Nanobody design against a VRR-NUC domain-containing protein

The target is a VRR-NUC domain-containing protein from Selenomonadaceae.

Target sequence: MTDILEKEIEKKLKARLEKSGCLVLKFVSPGNAGVPDRLIITPSGRMCFVELKRPGGKLRPLQKLWRGKLRRYQVEYFKVENEIEIEKVLEWTKKEGDAK

Starting nanobody, numbered sequentially along the chain: QVQLVESGGGLVQAGGSLRLSCAASGYTRRIPIMGWFRQAPGKEREGVAAMLIPIGLELYADSVKGRFTISRDKGKNTVYLQMDSLKPEDTATYYCAAGGGAGPELSRLQWGQGTQVTVSS

In silico complex, binder last:
């Protein structure tokens, strides 16, 4: 049940991002639990990681650890659990491109 | 000013191995992320492997997990892609990319010119 709701958020995010020209990459990291599920690359070459959650979902302890590590190196990170956060990612993808 | 140069591509039989190198030059700051992408004729460019350089975190596409290994040379802005158990489906131009940080040299990915990998059956 929880996986179904998370998959719906993923589908919406991926569709919206690809329509705007982004690469939506799924990577795995063997032996490293909690690494974010998606790497987004914009047409201008900016990048961020995205952790997908069902609505109301919280980051697990290892996911919080990885968020901290990515932030330390100034790598952008989003937790996305609903449409509002999808819109925030889309707005972020357009910042240096001046889309609106 | 900044430059990425790939090397190590070639022709190899299925089941064989190749090692790609990517040397980055001209950067004045640490590169947060370096990675490998590939593009076959008529297909979209896809991600293969990437590394969060400061801590050596390795990321792989499912299609290459267990067969390819990304690594780095500590002390140099160089990453490698060891490609084992190669399949004809791995035939593509392989590109190195670097970026993920802030500022003019890192906020946008920079790409190398690519190196050809051809896997024959």
């Amino acid at each position: 049940m929880t996986d179904i709701l998370e998959k719906e958020i993923e589908k919406k995010l991926k569709a919206r991002l690809e329509k705007s020209g982004c690469l939506v990459l799924k990577f795995v990291s063997p032996g490293n639990a909690g690494v974010p599920d998606r790497l987004i690359i914009t047409p201008s070459g900016r990048m961020c990681f995205v952790e997908l959650k069902r609505p109301g979902g919280k980051l697990r302890p290892l996911q919080k650890l990885w968020r901290g590590k990515l932030r330390r190196y100034q790598v952008e990170y989003f937790k996305v659990e609903n449409e509002i956060e999808i819109e925030k990612v889309l707005e972020w993808t357009k910042k240096e491109g001046d889309a609106k | 000013q900044v430059q990425l140069v790939e090397s190590g591509g070639g022709l190899v039989q299925a089941g064989g191995s190749l090692r790609l190198s990517c040397a980055a030059s001209g950067y004045t700051r640490r590169i947060p992320i370096m990675g490998w992408f590939r593009q076959a004729p008529g297909k979209e460019r896809e991600g293969v492997a990437a590394m969060l350089i400061p801590i050596g975190l390795e990321l792989y596409a499912d299609s290459v997990k267990g067969r390819f290994t990304i690594s780095r040379d500590k002390g140099k802005n160089t990453v490698y892609l060891q490609m084992d158990s190669l399949k004809p489906e791995d035939t593509a131009t392989y590109y190195c990319a670097a970026g993920g940080g802030a500022g003019p040299e890192l906020s946008r990915l920079q790409w190398g010119q690519g190196t050809q990998v051809t896997v024959s059956s």

All the structures and binding outcomes here come from computation, and none has been measured.

Candidate 1. L57M, in CDR2, is predicted to impair binding relative to the starting design, our baseline. The leucine lies against target N32, V35 and W66, while methionine keeps only the last two. A branched side chain probably fills this spot better than a flexible, unbranched one. We keep leucine.

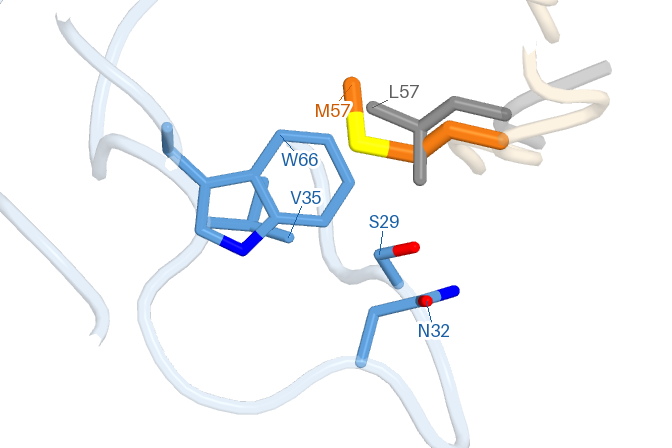
L57M near target S29, N32, V35 and W66, with the old side chain gray, the new one orange and target residues blue. Here and below, any dashes link polar atoms that lie close in one sampled model; the text follows the consensus of the predictions, so the two can differ.

Candidate 2. I33F/L52I is expected to enhance affinity. In CDR1, position 33 keeps target M47 and trades F49 and V75 for L39. In CDR2, L52 only grazes target L70, whereas isoleucine sits against both L70 and F49. Binder L109 loses target M47. The pair seems to suit this hydrophobic patch better, though we cannot credit either change alone. This becomes the baseline.

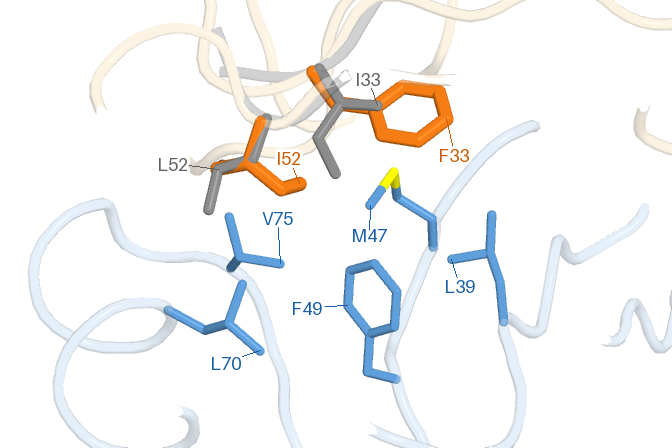
I33F/L52I among target L39, M47, F49, L70 and V75.

Candidate 3. With G100S/P104E in CDR3, predicted binding is about the same. The old residues only brush the target, G100 at M47, Q74 and V75 and P104 at K100, and neither replacement makes a steady contact. The pose shifts: binder F33 gains target I41, binder F37 trades I41 for L23, and binder A50 reaches F27, while binder I52 and I55 lose target L70 and W66, respectively. The baseline stands.

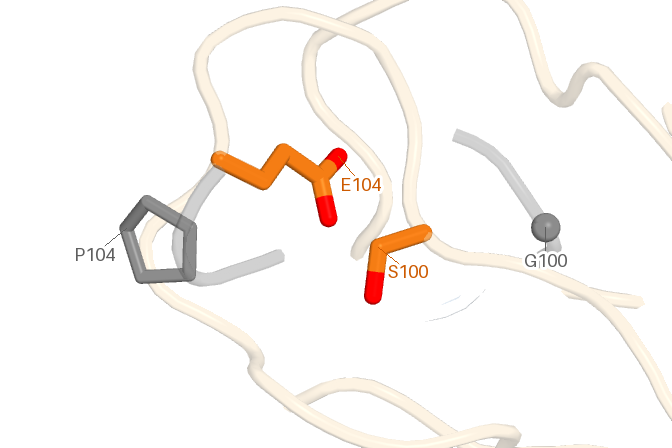
G100S/P104E, with the old binder overlaid on the new pose.

Candidate 4. L59V, in CDR2, is predicted to destabilize the complex severely. Leucine spans two target aromatic rings, F27 and F49. Valine, one carbon shorter, reaches only F27, probably leaving a gap in the hydrophobic packing. Being nonpolar is evidently not enough here, and leucine stays.

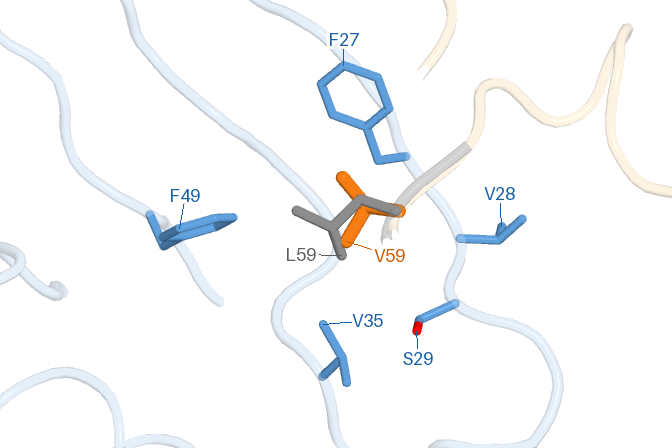
L59V beside target F27, V28, S29, V35 and F49.

Candidate 5. G100A is expected to make little difference. Alanine loses the glycine's fleeting contacts and forms no lasting ones. Binder F33, F37 and A50 gain the same partners as in candidate 3, offset by losses at target L39, I41 and L70. We keep glycine.

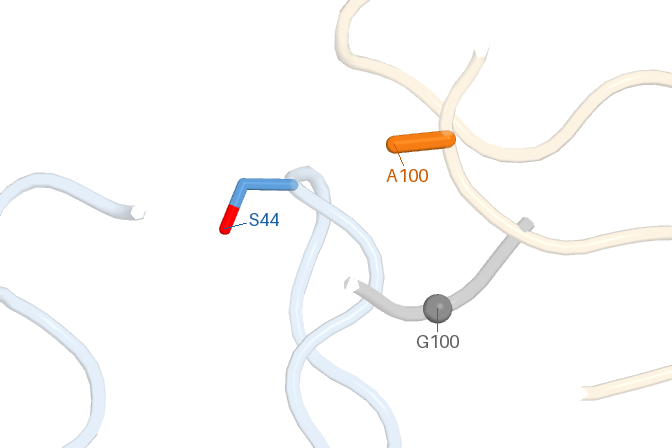
G100A near target S44, with the old binder overlaid on the new pose.

Candidate 6. E58Y/A102Y is expected to hurt. Position 58, in CDR2, keeps its hydrogen bond to target S29, which uses the binder's backbone. In CDR3, A102 rests against target Q74 and K100, but tyrosine only skims Q74. The pose moves, separating binder I52 from target L70 and binder L109 from target G45. The bulky ring at 102 may fit poorly, but either change could be responsible, and we take neither.

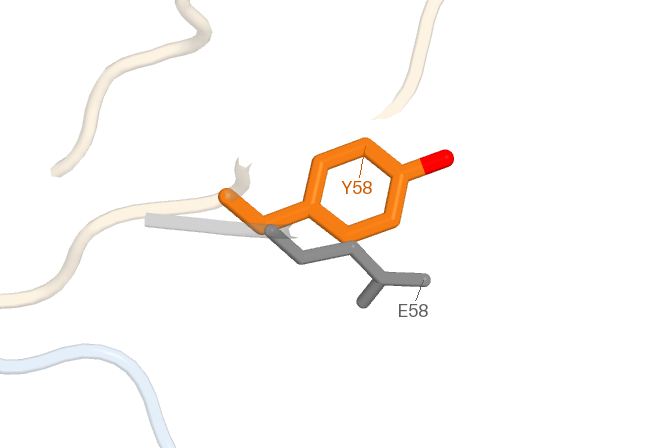
E58Y, with no target residue close enough to be drawn.

Candidate 7. For I52A, the prediction is a large impairment of binding. Isoleucine contacts target F49 and L70, and alanine holds on to nothing. Its lone methyl group is presumably too small to cover this hydrophobic surface, so isoleucine remains.

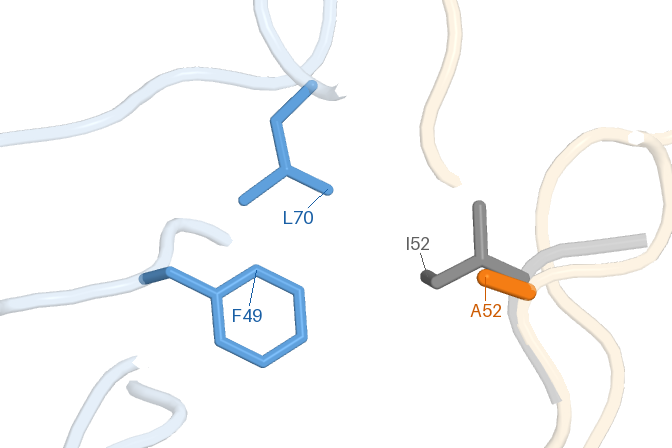
I52A opposite target F49 and L70.

Candidate 8. M34R/A102D is expected to reduce affinity sharply. Position 34, in CDR1, has no steady target contact before or after. Aspartate gives up the contacts of A102 with target Q74 and K100, and binder I52 loses target L70. Since this methionine usually points into a nanobody's core, arginine might also disturb the fold. We cannot separate these effects, and both changes are dropped.

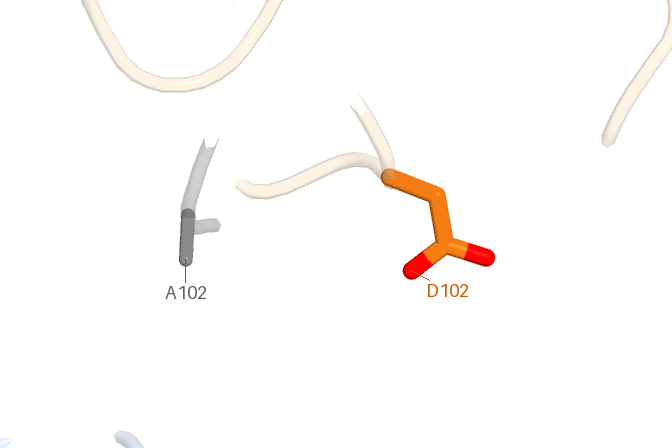
A102D, with the old binder overlaid on the new pose.

Candidate 9. R108W, in CDR3, leaves expected affinity roughly where it is. Arginine lies against target S44, and tryptophan lies against the neighboring P43 instead, while the pose rearranges as in candidate 3. This target loop seems to accept very different side chains, and we stay with arginine.

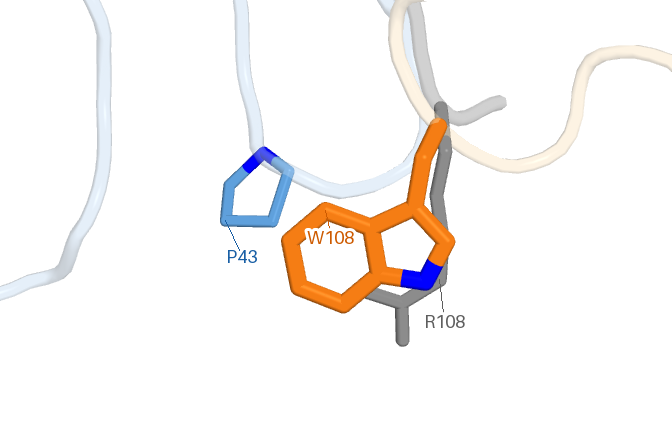
R108W next to target P43, with the old binder overlaid on the new pose.

Candidate 10. E58L/G103P is predicted to destabilize the complex. The backbone hydrogen bond from position 58 to target S29 survives, while proline in CDR3 loses the glycine's faint contacts with target D98 and K100. The pose shifts as in the neutral candidates 3 and 9, so the contacts do not explain the decline. Proline may restrict the loop, but it is not tested alone. Neither change is kept.

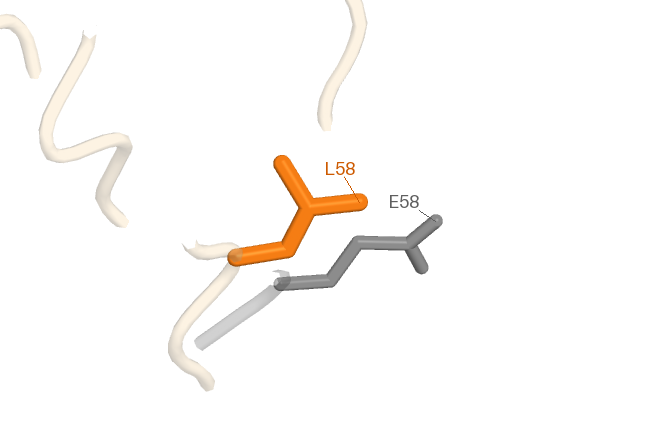
E58L, with no target residue close enough to be drawn.

Candidate 11. G100S, now by itself, is predicted to leave binding essentially unchanged. Serine again finds no steady partner, and the pose shifts with the gains and losses seen for alanine. Position 100 appears indifferent among these small residues, so the baseline holds.

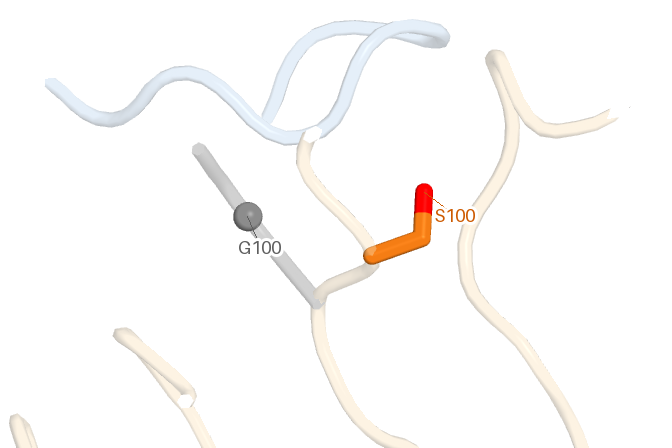
G100S, with the old binder overlaid on the new pose.

Candidate 12. L57G/L109Y is expected to hurt badly. In the baseline, L57 contacts target N32, V35 and W66, while L109 in CDR3 touches target I41 and G45 and shares a backbone hydrogen bond with G45. The candidate yields no reliable pose, so we cannot read its contacts. Removing one side chain and enlarging the other could each disrupt packing. Both leucines stay.

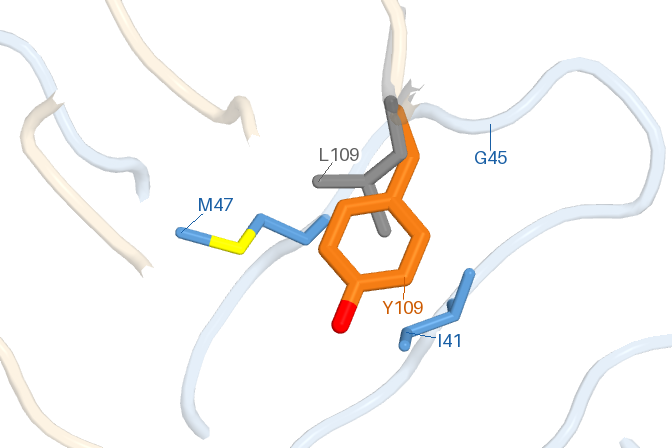
L109Y with target I41, G45 and M47.

Candidate 13. G99V, in CDR3, is predicted to improve binding. Glycine has no steady contact, whereas valine settles against target G45, where the lack of a side chain leaves room for a close approach. The pose shifts as in candidate 3, but that rearrangement also accompanies neutral and unfavorable outcomes. The likelier cause is the valine's own packing, perhaps with a stiffer loop. This is the new baseline, carrying I33F/L52I/G99V.

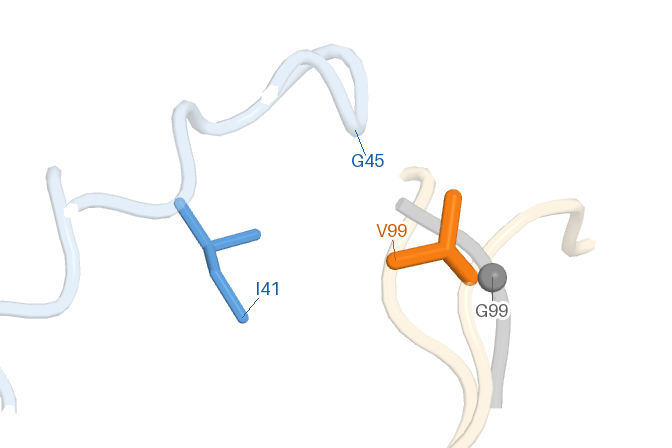
G99V near target I41 and G45, with the old binder overlaid on the new pose.

Candidate 14. P104S/R108Q is expected neither to help nor to hurt. Serine loses the proline's marginal contact with target K100. In this baseline, R108 lies against target P43 and forms a backbone hydrogen bond with it, while glutamine only grazes P43 and S44. These contacts appear dispensable, but with nothing gained we keep the baseline.

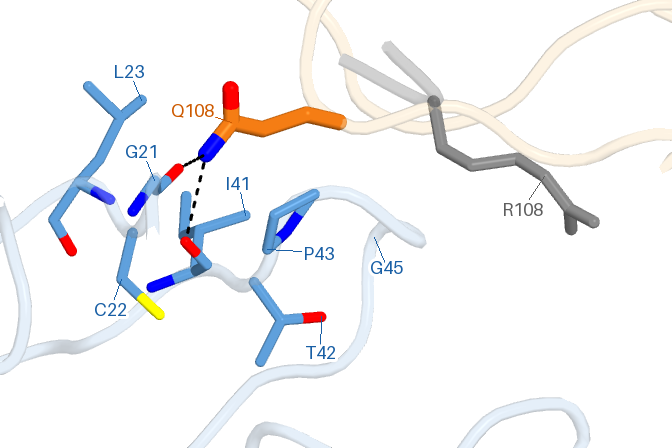
R108Q near target L23, I41, T42, P43 and G45.

Candidate 15. For E58K/G101R, predicted stability stays about level. Despite the charge reversal, position 58 keeps its backbone hydrogen bond to target S29. Position 101, in CDR3, has no steady partner as either residue. Binder W111 picks up target L23, and binder R108 stops packing against target P43. Neither new positive charge seems to be used, and neither is adopted.

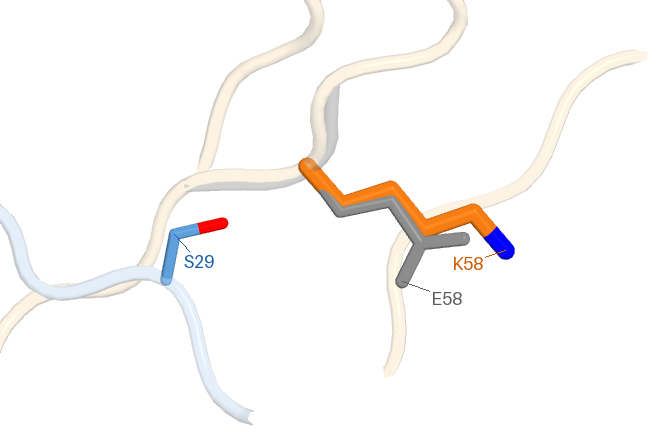
E58K beside target S29.

Candidate 16. G101R/S107N has no appreciable effect on expected affinity. The arginine only brushes target D98, with no lasting salt bridge, and asparagine loses the serine's slight contact with target P43. Binder I52 also loses target M47, its partner in this baseline. Both CDR3 positions look peripheral, and we leave them as they are.

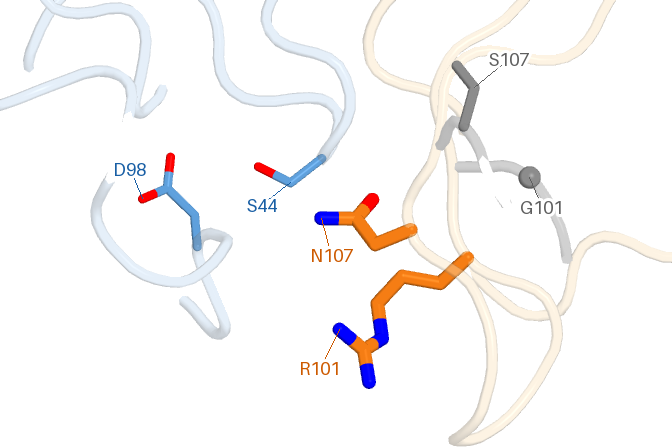
G101R/S107N near target S44 and D98, with the old binder overlaid on the new pose.

Candidate 17. E58K/S107N is predicted to bind much like the baseline. Lysine preserves the backbone bond to target S29, and asparagine skims target S44 and G45 instead of P43. Binder I55 gains target L70, while binder I52 and R108 lose their packing on target M47 and P43. The exchanges seem to balance, and the baseline stays.

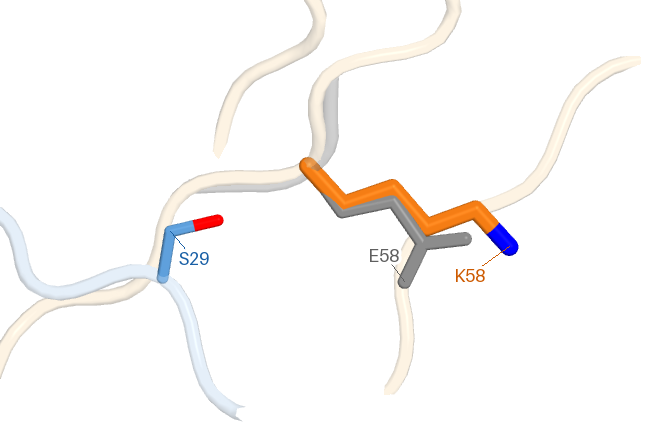
E58K with target S29.

Candidate 18. S107N alone is also predicted to be neutral. Its light touch again moves from target P43 to S44 and G45, and binder R108 no longer packs against target P43. Swapping one small polar side chain for another at this edge apparently offers nothing, so serine stays.

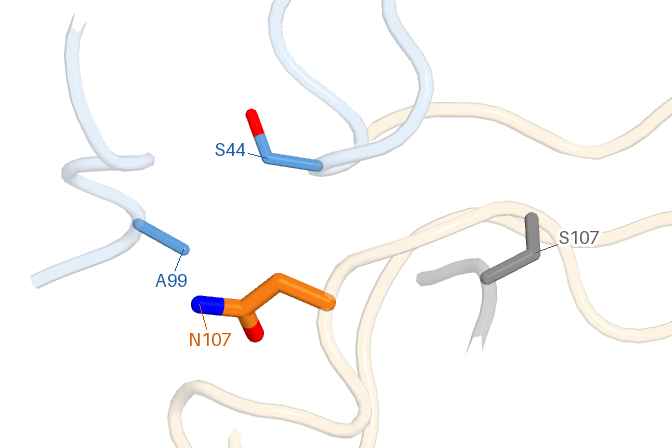
S107N near target S44 and A99, with the old binder overlaid on the new pose.

The best design overall is candidate 13, carrying I33F/L52I/G99V. It is predicted to bind far better than the starting nanobody, and its interface is modelled with confidence.

Final nanobody: QVQLVESGGGLVQAGGSLRLSCAASGYTRRIPFMGWFRQAPGKEREGVAAMIIPIGLELYADSVKGRFTISRDKGKNTVYLQMDSLKPEDTATYYCAAVGGAGPELSRLQWGQGTQVTVSS

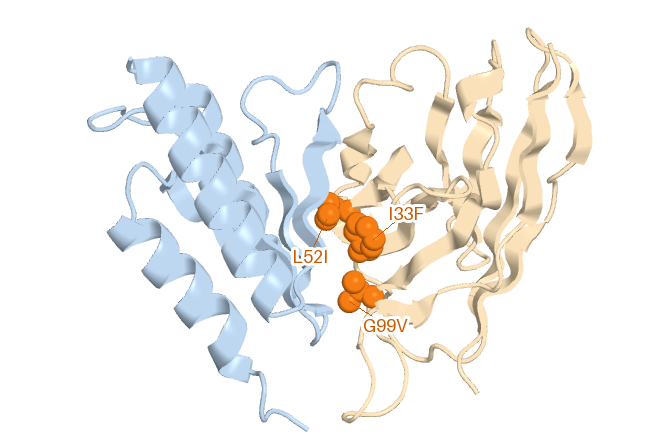
The whole final complex, with the target pale blue, the binder pale orange and the side chains that differ from the start as orange spheres.

What does this target want from a binder? The predictions favor well-fitted hydrophobic side chains over its strands and adjoining helix. In the final model, binder F33 covers target L39, I41 and M47, and binder I52 meets M47. Binder L59 bridges target F27 and F49, binder L57 contacts target N32, V35, F49 and W66, and binder V99 rests on target G45. Single changes support leucine at 57 and 59, a sizable nonpolar residue at 52 and valine at 99, while F33 is supported only together with I52.

Around them, binder F37 lies on target L23 and L25, and binder P54 and I55 on target Y73. The backbones of binder E58 and Y60 hydrogen-bond to target S29 and V28, and the bond at 58 survives every side chain tried.

The predictions weigh most heavily against shortening 52 or 59, and also against methionine at 57. They disfavor L57G/L109Y, M34R/A102D, E58Y/A102Y and E58L/G103P as pairs, without singling out either member. The changes tried at 100, 101, 104, 107 and 108 are tolerated but bring no predicted gain, so shape and reach at the hydrophobic center appear to matter more than polar or charged groups at the rim.